# Designing a minibinder for a hemerythrin domain protein

The target is a hemerythrin domain protein from Actinomycetes, possibly one domain of a larger protein. The site considered here combines helices and loops, mostly toward the C-terminal end. The binder is a helical minibinder of 63 residues.

Target sequence: MTDQDKDVVDILSEDHREVEEMFRELESLGVSDPAVQARGRLLVDQVTIALVRHAVAEEVVVYPAVKERVSEEEAERAKREHAEAEESMKALERLDPEDPSFDQEIRKLMTEIRTHVAEEEGEMFPHMREVMSREELVKLGGQVEAIKAMAPTRPHPSVPNEPGPRLAAGPVAGLFDRLRDLASGRGKEG

Starting binder sequence: SEQFESIFAVIFLSYLDDNGIDLDYEEAEEIFNEFLQELEEYGDLDDFQEALKIFKDFLKRRF

Every structure below, like every gain, loss or tie, is computed rather than measured. Each candidate mutates the reference, the best binder so far, and is compared with it. The first reference is the starting binder, which the prediction cannot place reliably on the target.

## 1. Y25E

Q: What does Y25E, replacing an aromatic ring with an acid in binder helix 2, do?

A: Computed binding stays about level, and the reference is kept. Glu25 forms no lasting contact with the target, so the new charge has no evident partner.

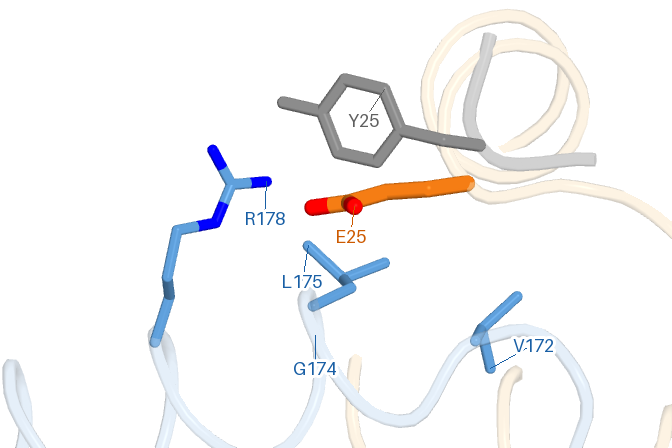
Y25E, with the old binder overlaid on the new pose, shows the old side chain in gray, the new in orange, and target Val172, Leu175 and Arg178 in blue. Each close-up shows one of several predicted models, with close polar atoms joined by dashes; the text counts only contacts that most of the models share.

## 2. D18Y/F48T

Q: How does D18Y/F48T, adding a ring to binder helix 1 and removing one from helix 3, fare?

A: It underperforms in silico and is dropped. Neither binder has a dependable placement, so contacts cannot explain the decline.

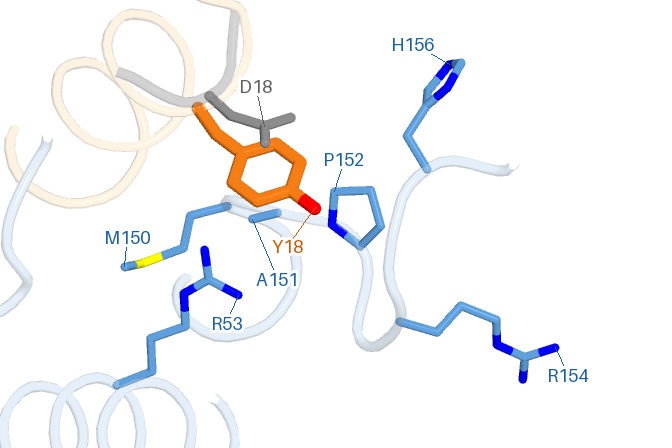
D18Y is shown with target Arg53, Met150, Pro152 and His156, the old binder overlaid on the new pose.

## 3. I7N/Y25L/A28F

Q: What follows from I7N/Y25L/A28F, spanning binder helices 1 and 2?

A: Predicted binding is weaker, so the reference stands. Position 7 becomes polar while positions 25 and 28 become more hydrophobic, but the binding arrangement remains uncertain and no single mutation can be blamed.

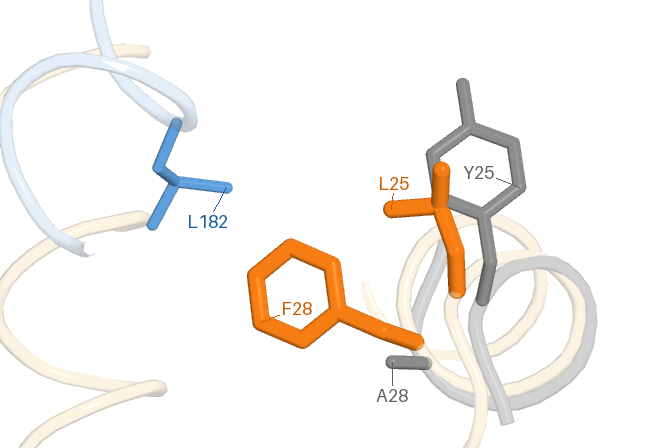
Y25L/A28F is shown with target Leu182, the old binder overlaid on the new pose.

## 4. S6P/L13G/D17Y

Q: How does S6P/L13G/D17Y, all in binder helix 1, compare?

A: It comes out ahead in the prediction and becomes the reference. The binder now has a defined placement, with its Tyr17 against target Ile49 and Leu175. Binder Pro6 only grazes target Ala183, Arg186 and Gly187, while Gly13 brushes target Leu179 and Leu182. An aromatic ring plausibly suits this hydrophobic patch better than aspartate, though the three mutations share the credit.

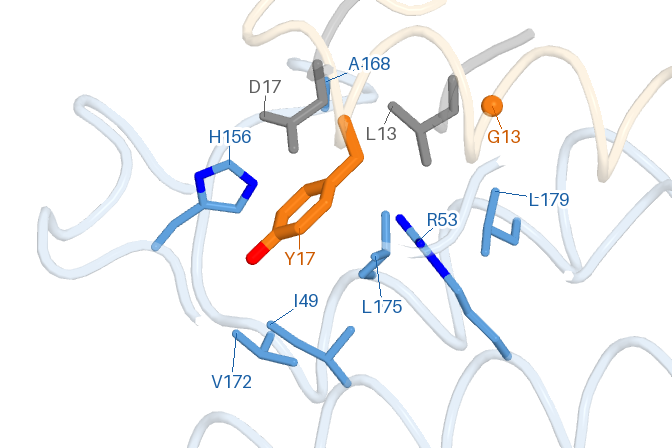
L13G/D17Y is shown with target Ile49, His156, Val172, Leu175 and Leu179.

## 5. D18N/E29D

Q: What happens with D18N/E29D, which neutralizes an acid in binder helix 1 and shortens one in helix 2?

A: Computed binding goes up, and both mutations carry forward. Binder Asp18 forms a salt bridge with target Arg53 and rests against Met150 and Ala151. Asn18 instead hydrogen-bonds to the target's Met150 backbone and lies against Pro152. Unlike aspartate, its amide can donate a hydrogen bond, which may explain the gain, although D18N is not tested alone. Binder position 29 keeps its salt bridge to target Arg186, and Tyr17 trades target Ile49 for Pro152.

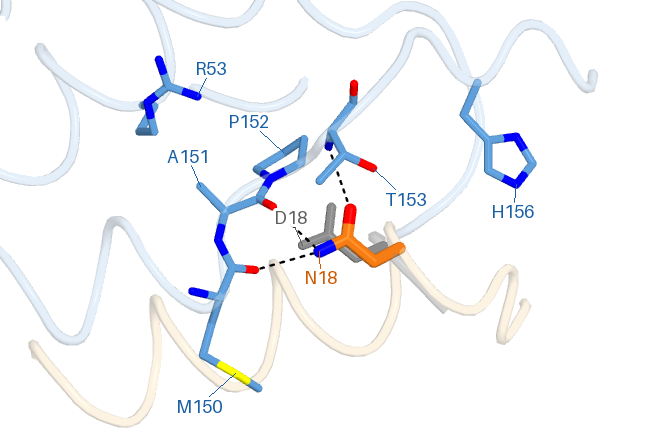
D18N is shown with target Arg53, Met150, Ala151, Pro152 and Thr153.

## 6. Y15F

Q: What is the effect of Y15F, removing a hydroxyl from binder helix 1?

A: The prediction is roughly a tie, so Tyr15 stays. Either ring leans on target Met150, suggesting that the hydroxyl contributes little.

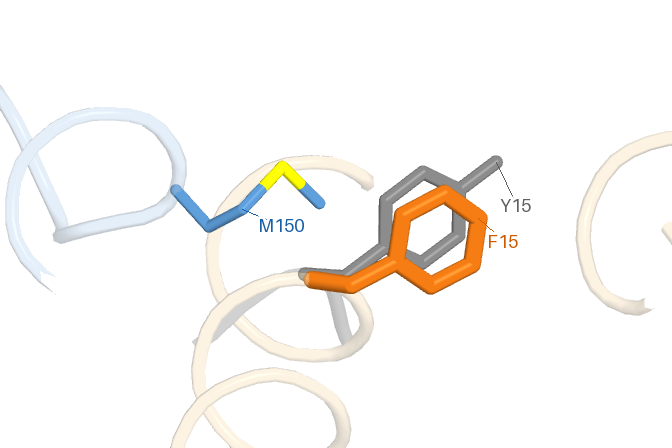
Y15F is shown beside target Met150.

## 7. Q3Y/E5W/N33E

Q: Where does Q3Y/E5W/N33E land, with new aromatics in binder helix 1 and an acid in helix 2?

A: It scores below the reference and is discarded. Binder Trp5 presses against target Arg186, which Glu5 only skims, and Tyr3 gains a faint contact with target Gln143. However, target Arg186 loses its hydrogen bond from binder Asn33 and its packing with Pro6. Those losses may outweigh the added aromatic contact.

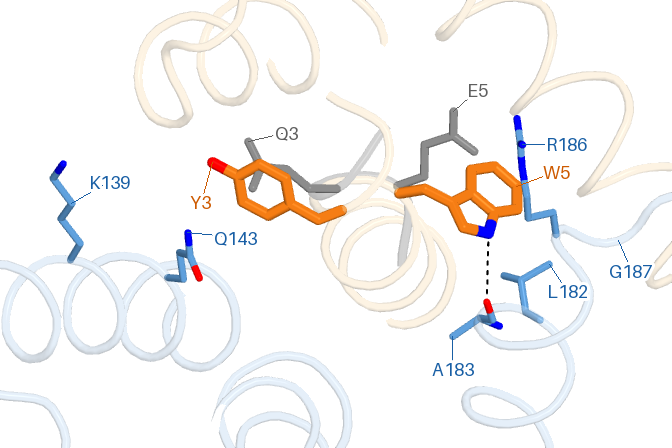
Q3Y/E5W is shown with target Lys139, Gln143, Ala183 and Arg186.

## 8. S14D/F48Y

Q: What does S14D/F48Y do, adding a charge to binder helix 1 and a hydroxyl to helix 3?

A: Predicted binding is much weaker, and the reference is retained. The candidate no longer has a reliable placement. In the reference, binder Ser14 lightly touches target Met150, Ala151, Pro152 and Leu179, while Phe48 sits against target Gln143 and Ala146. Burying a charge among nonpolar neighbors could be costly, as could crowding in a hydroxyl at position 48. This pair cannot separate the two.

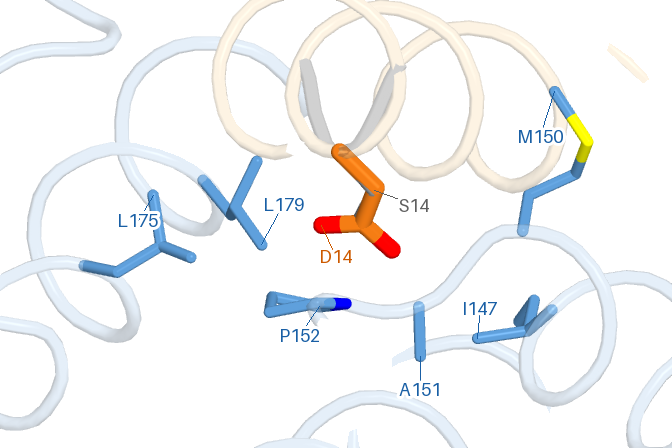
S14D, overlaid on the earlier design's pose, is shown with target Ile147, Met150, Pro152 and Leu179.

## 9. D24E

Q: How does D24E, lengthening an acid in a binder loop, perform?

A: It scores about level with the reference and is not adopted. Binder Asp24 brushes target Pro165, Arg166 and Leu167, whereas Glu24 brushes only Pro165. Packing between binder Val10 and target Ile147 also disappears, without evident cost.

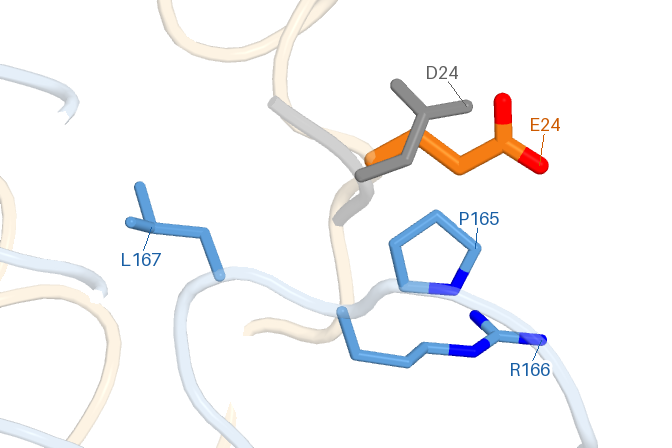
D24E is shown with target Pro165, Arg166 and Leu167.

## 10. E2N

Q: What comes of E2N, at the start of binder helix 1?

A: Computed binding hardly moves, and Glu2 remains. Glu2 only grazes target Gly187 and Asn2 has no consistent partner, which suggests a peripheral position.

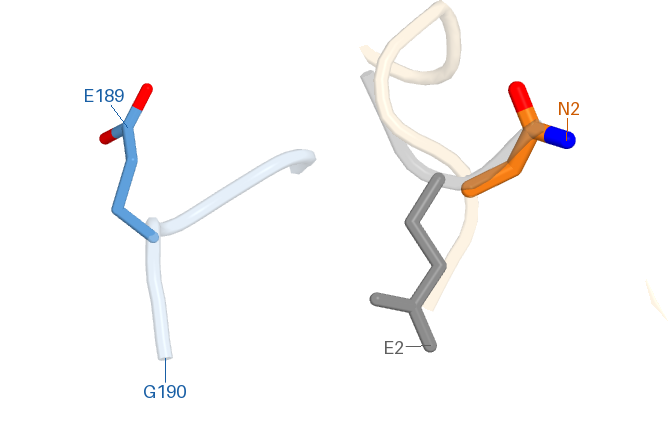
E2N is shown with target Glu189 and Gly190.

## 11. I11M

Q: How does I11M, exchanging hydrophobic side chains in binder helix 1, fare?

A: It outperforms the reference in silico and replaces it. Both side chains nestle against target Ala146, Ile147 and Met150, but flexible, unbranched methionine may let the binder settle differently. The backbone of binder Tyr17 gains a hydrogen bond to target His156, and binder Phe55 now meets target Met150, although binder Val10 loses its packing with target Ile147.

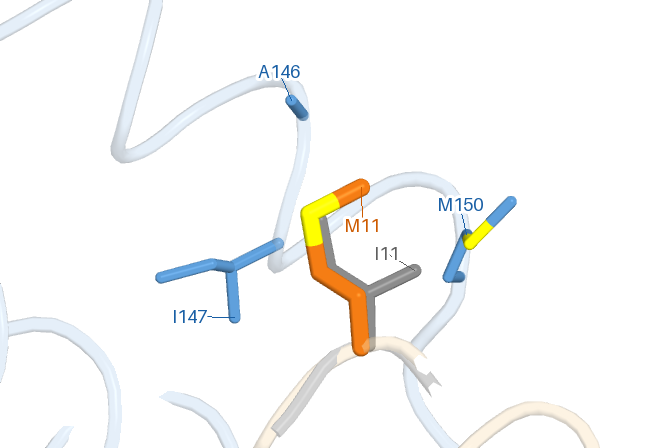
I11M is shown with target Ala146, Ile147 and Met150.

## 12. D22P

Q: What happens when D22P puts proline into the loop after binder helix 1?

A: Predicted binding is essentially unchanged, and Asp22 is kept. Its salt bridge and backbone hydrogen bond with target Arg166 give way to a glancing contact. These bonds may be worth little, or a stiffer loop may compensate; the contacts alone do not explain the tie.

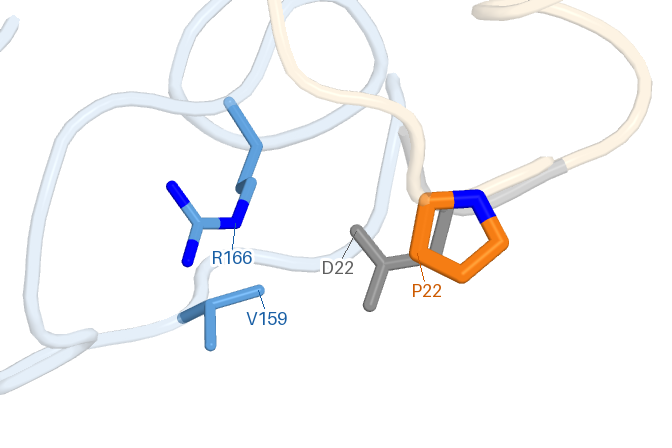
D22P is shown with target Val159 and Arg166.

## 13. S14G

Q: What does S14G, removing a side chain from binder helix 1, do?

A: Predicted binding is stronger, making this the reference. Gly14 retains light contact with target Met150 and Leu179 but not Ala151 or Pro152. Binder Tyr17 gains hydrogen bonds to the backbones of target Arg154 and Pro155 and packs against Pro157, while its own backbone loses the bond to target His156. Glycine usually costs helix stability, but here the freed space may let Tyr17 engage the target loop more closely.

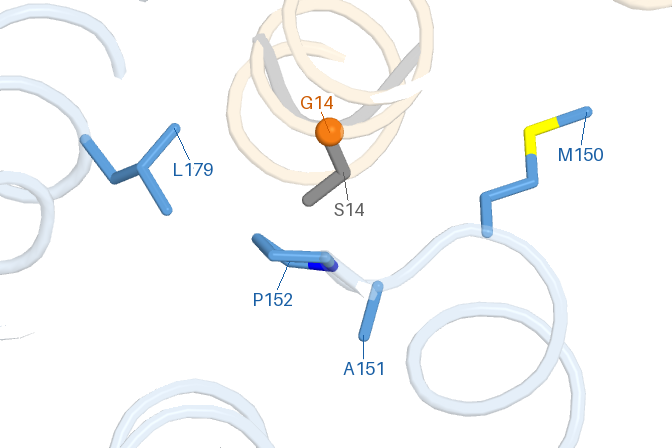
S14G is shown with target Met150, Ala151, Pro152 and Leu179.

## 14. F58W

Q: How does F58W, enlarging a ring in binder helix 3, compare?

A: It comes out about even in the prediction, so Phe58 stays. Neither ring makes sustained contact with the target.

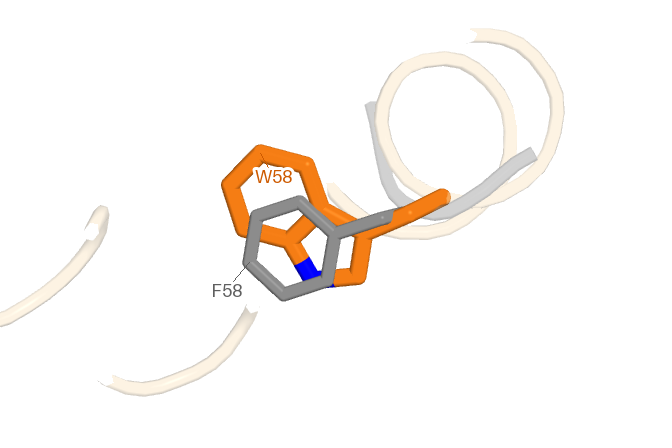
F58W is shown with no target residue near enough to draw.

## 15. Y15F/D22E/F48Y

Q: What results from Y15F/D22E/F48Y, in binder helix 1, the following loop and helix 3?

A: Computed binding goes down sharply, and the candidate is dropped. Its placement becomes uncertain. In the reference, binder Tyr15 skims target Met150, Asp22 forms a salt bridge with target Arg166, and Phe48 rests on target Gln143 and Ala146. F48Y is the likeliest cause, since it also appears in candidate 8, while Y15F and D22P are each neutral earlier. Still, neither F48Y nor D22E is tested alone.

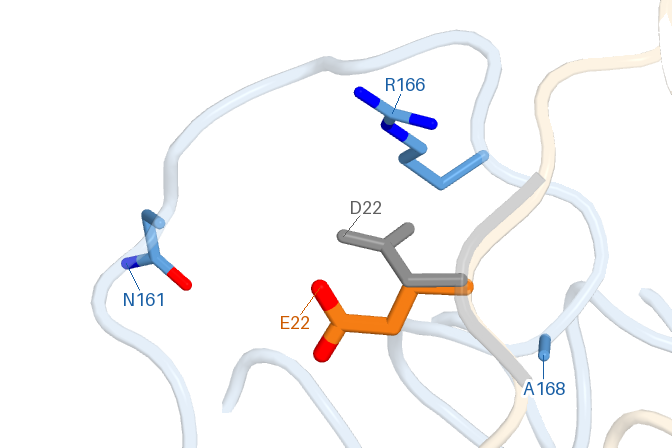
D22E is shown with target Asn161, Arg166 and Ala168.

## The final design and what the predictions favor

Candidate 13 is the overall best, carrying S6P/I11M/L13G/S14G/D17Y/D18N/E29D. Its predicted binding is far stronger than the starting binder's, and its interface is modelled with confidence.

Final binder sequence: SEQFEPIFAVMFGGYLYNNGIDLDYEEADEIFNEFLQELEEYGDLDDFQEALKIFKDFLKRRF

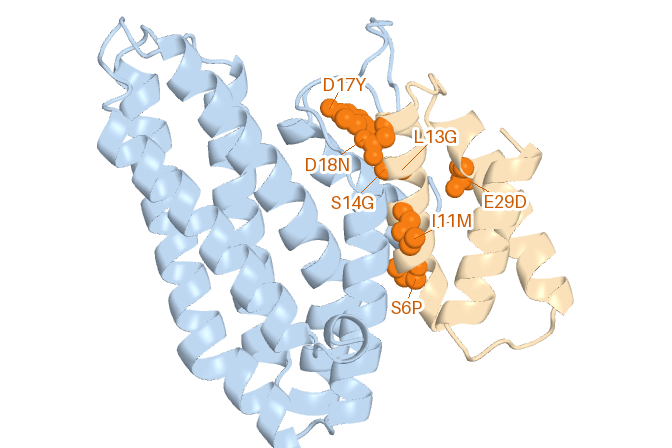
The final complex shows the target in pale blue, the binder in pale orange, and side chains that differ from the start as orange spheres.

The predictions favor a hydrophobic face on binder helix 1. Its Ile7, Ala9, Val10 and Met11 cover target helix residues including Val56, Val60, Ile147, Met150, Leu179 and Leu182. Single mutations support methionine over isoleucine at binder position 11 and glycine over serine at 14.

They also favor uncharged side chains that both pack and hydrogen-bond at binder positions 17 and 18, though each arrives alongside other mutations. Tyr17 lies against target Pro152, Pro157, Val172 and Leu175 and bonds to the target backbone from Arg154 to His156. Asn18 bonds to target Met150, Ala151 and Thr153. Around this core, binder Phe48 and Phe55 cover target Gln143, Ala146 and Met150, while binder residues 22 to 25 engage target Arg166 and Leu167.

The single mutations tried at binder positions 2, 15, 22, 24 and 58 make little computed difference, nor does Y25E in the starting binder. On evidence from combined mutations only, the predictions favor keeping binder Phe48 and Ile7, preserving the contacts with target Arg186, and avoiding aspartate at binder position 14 or tyrosine at 18.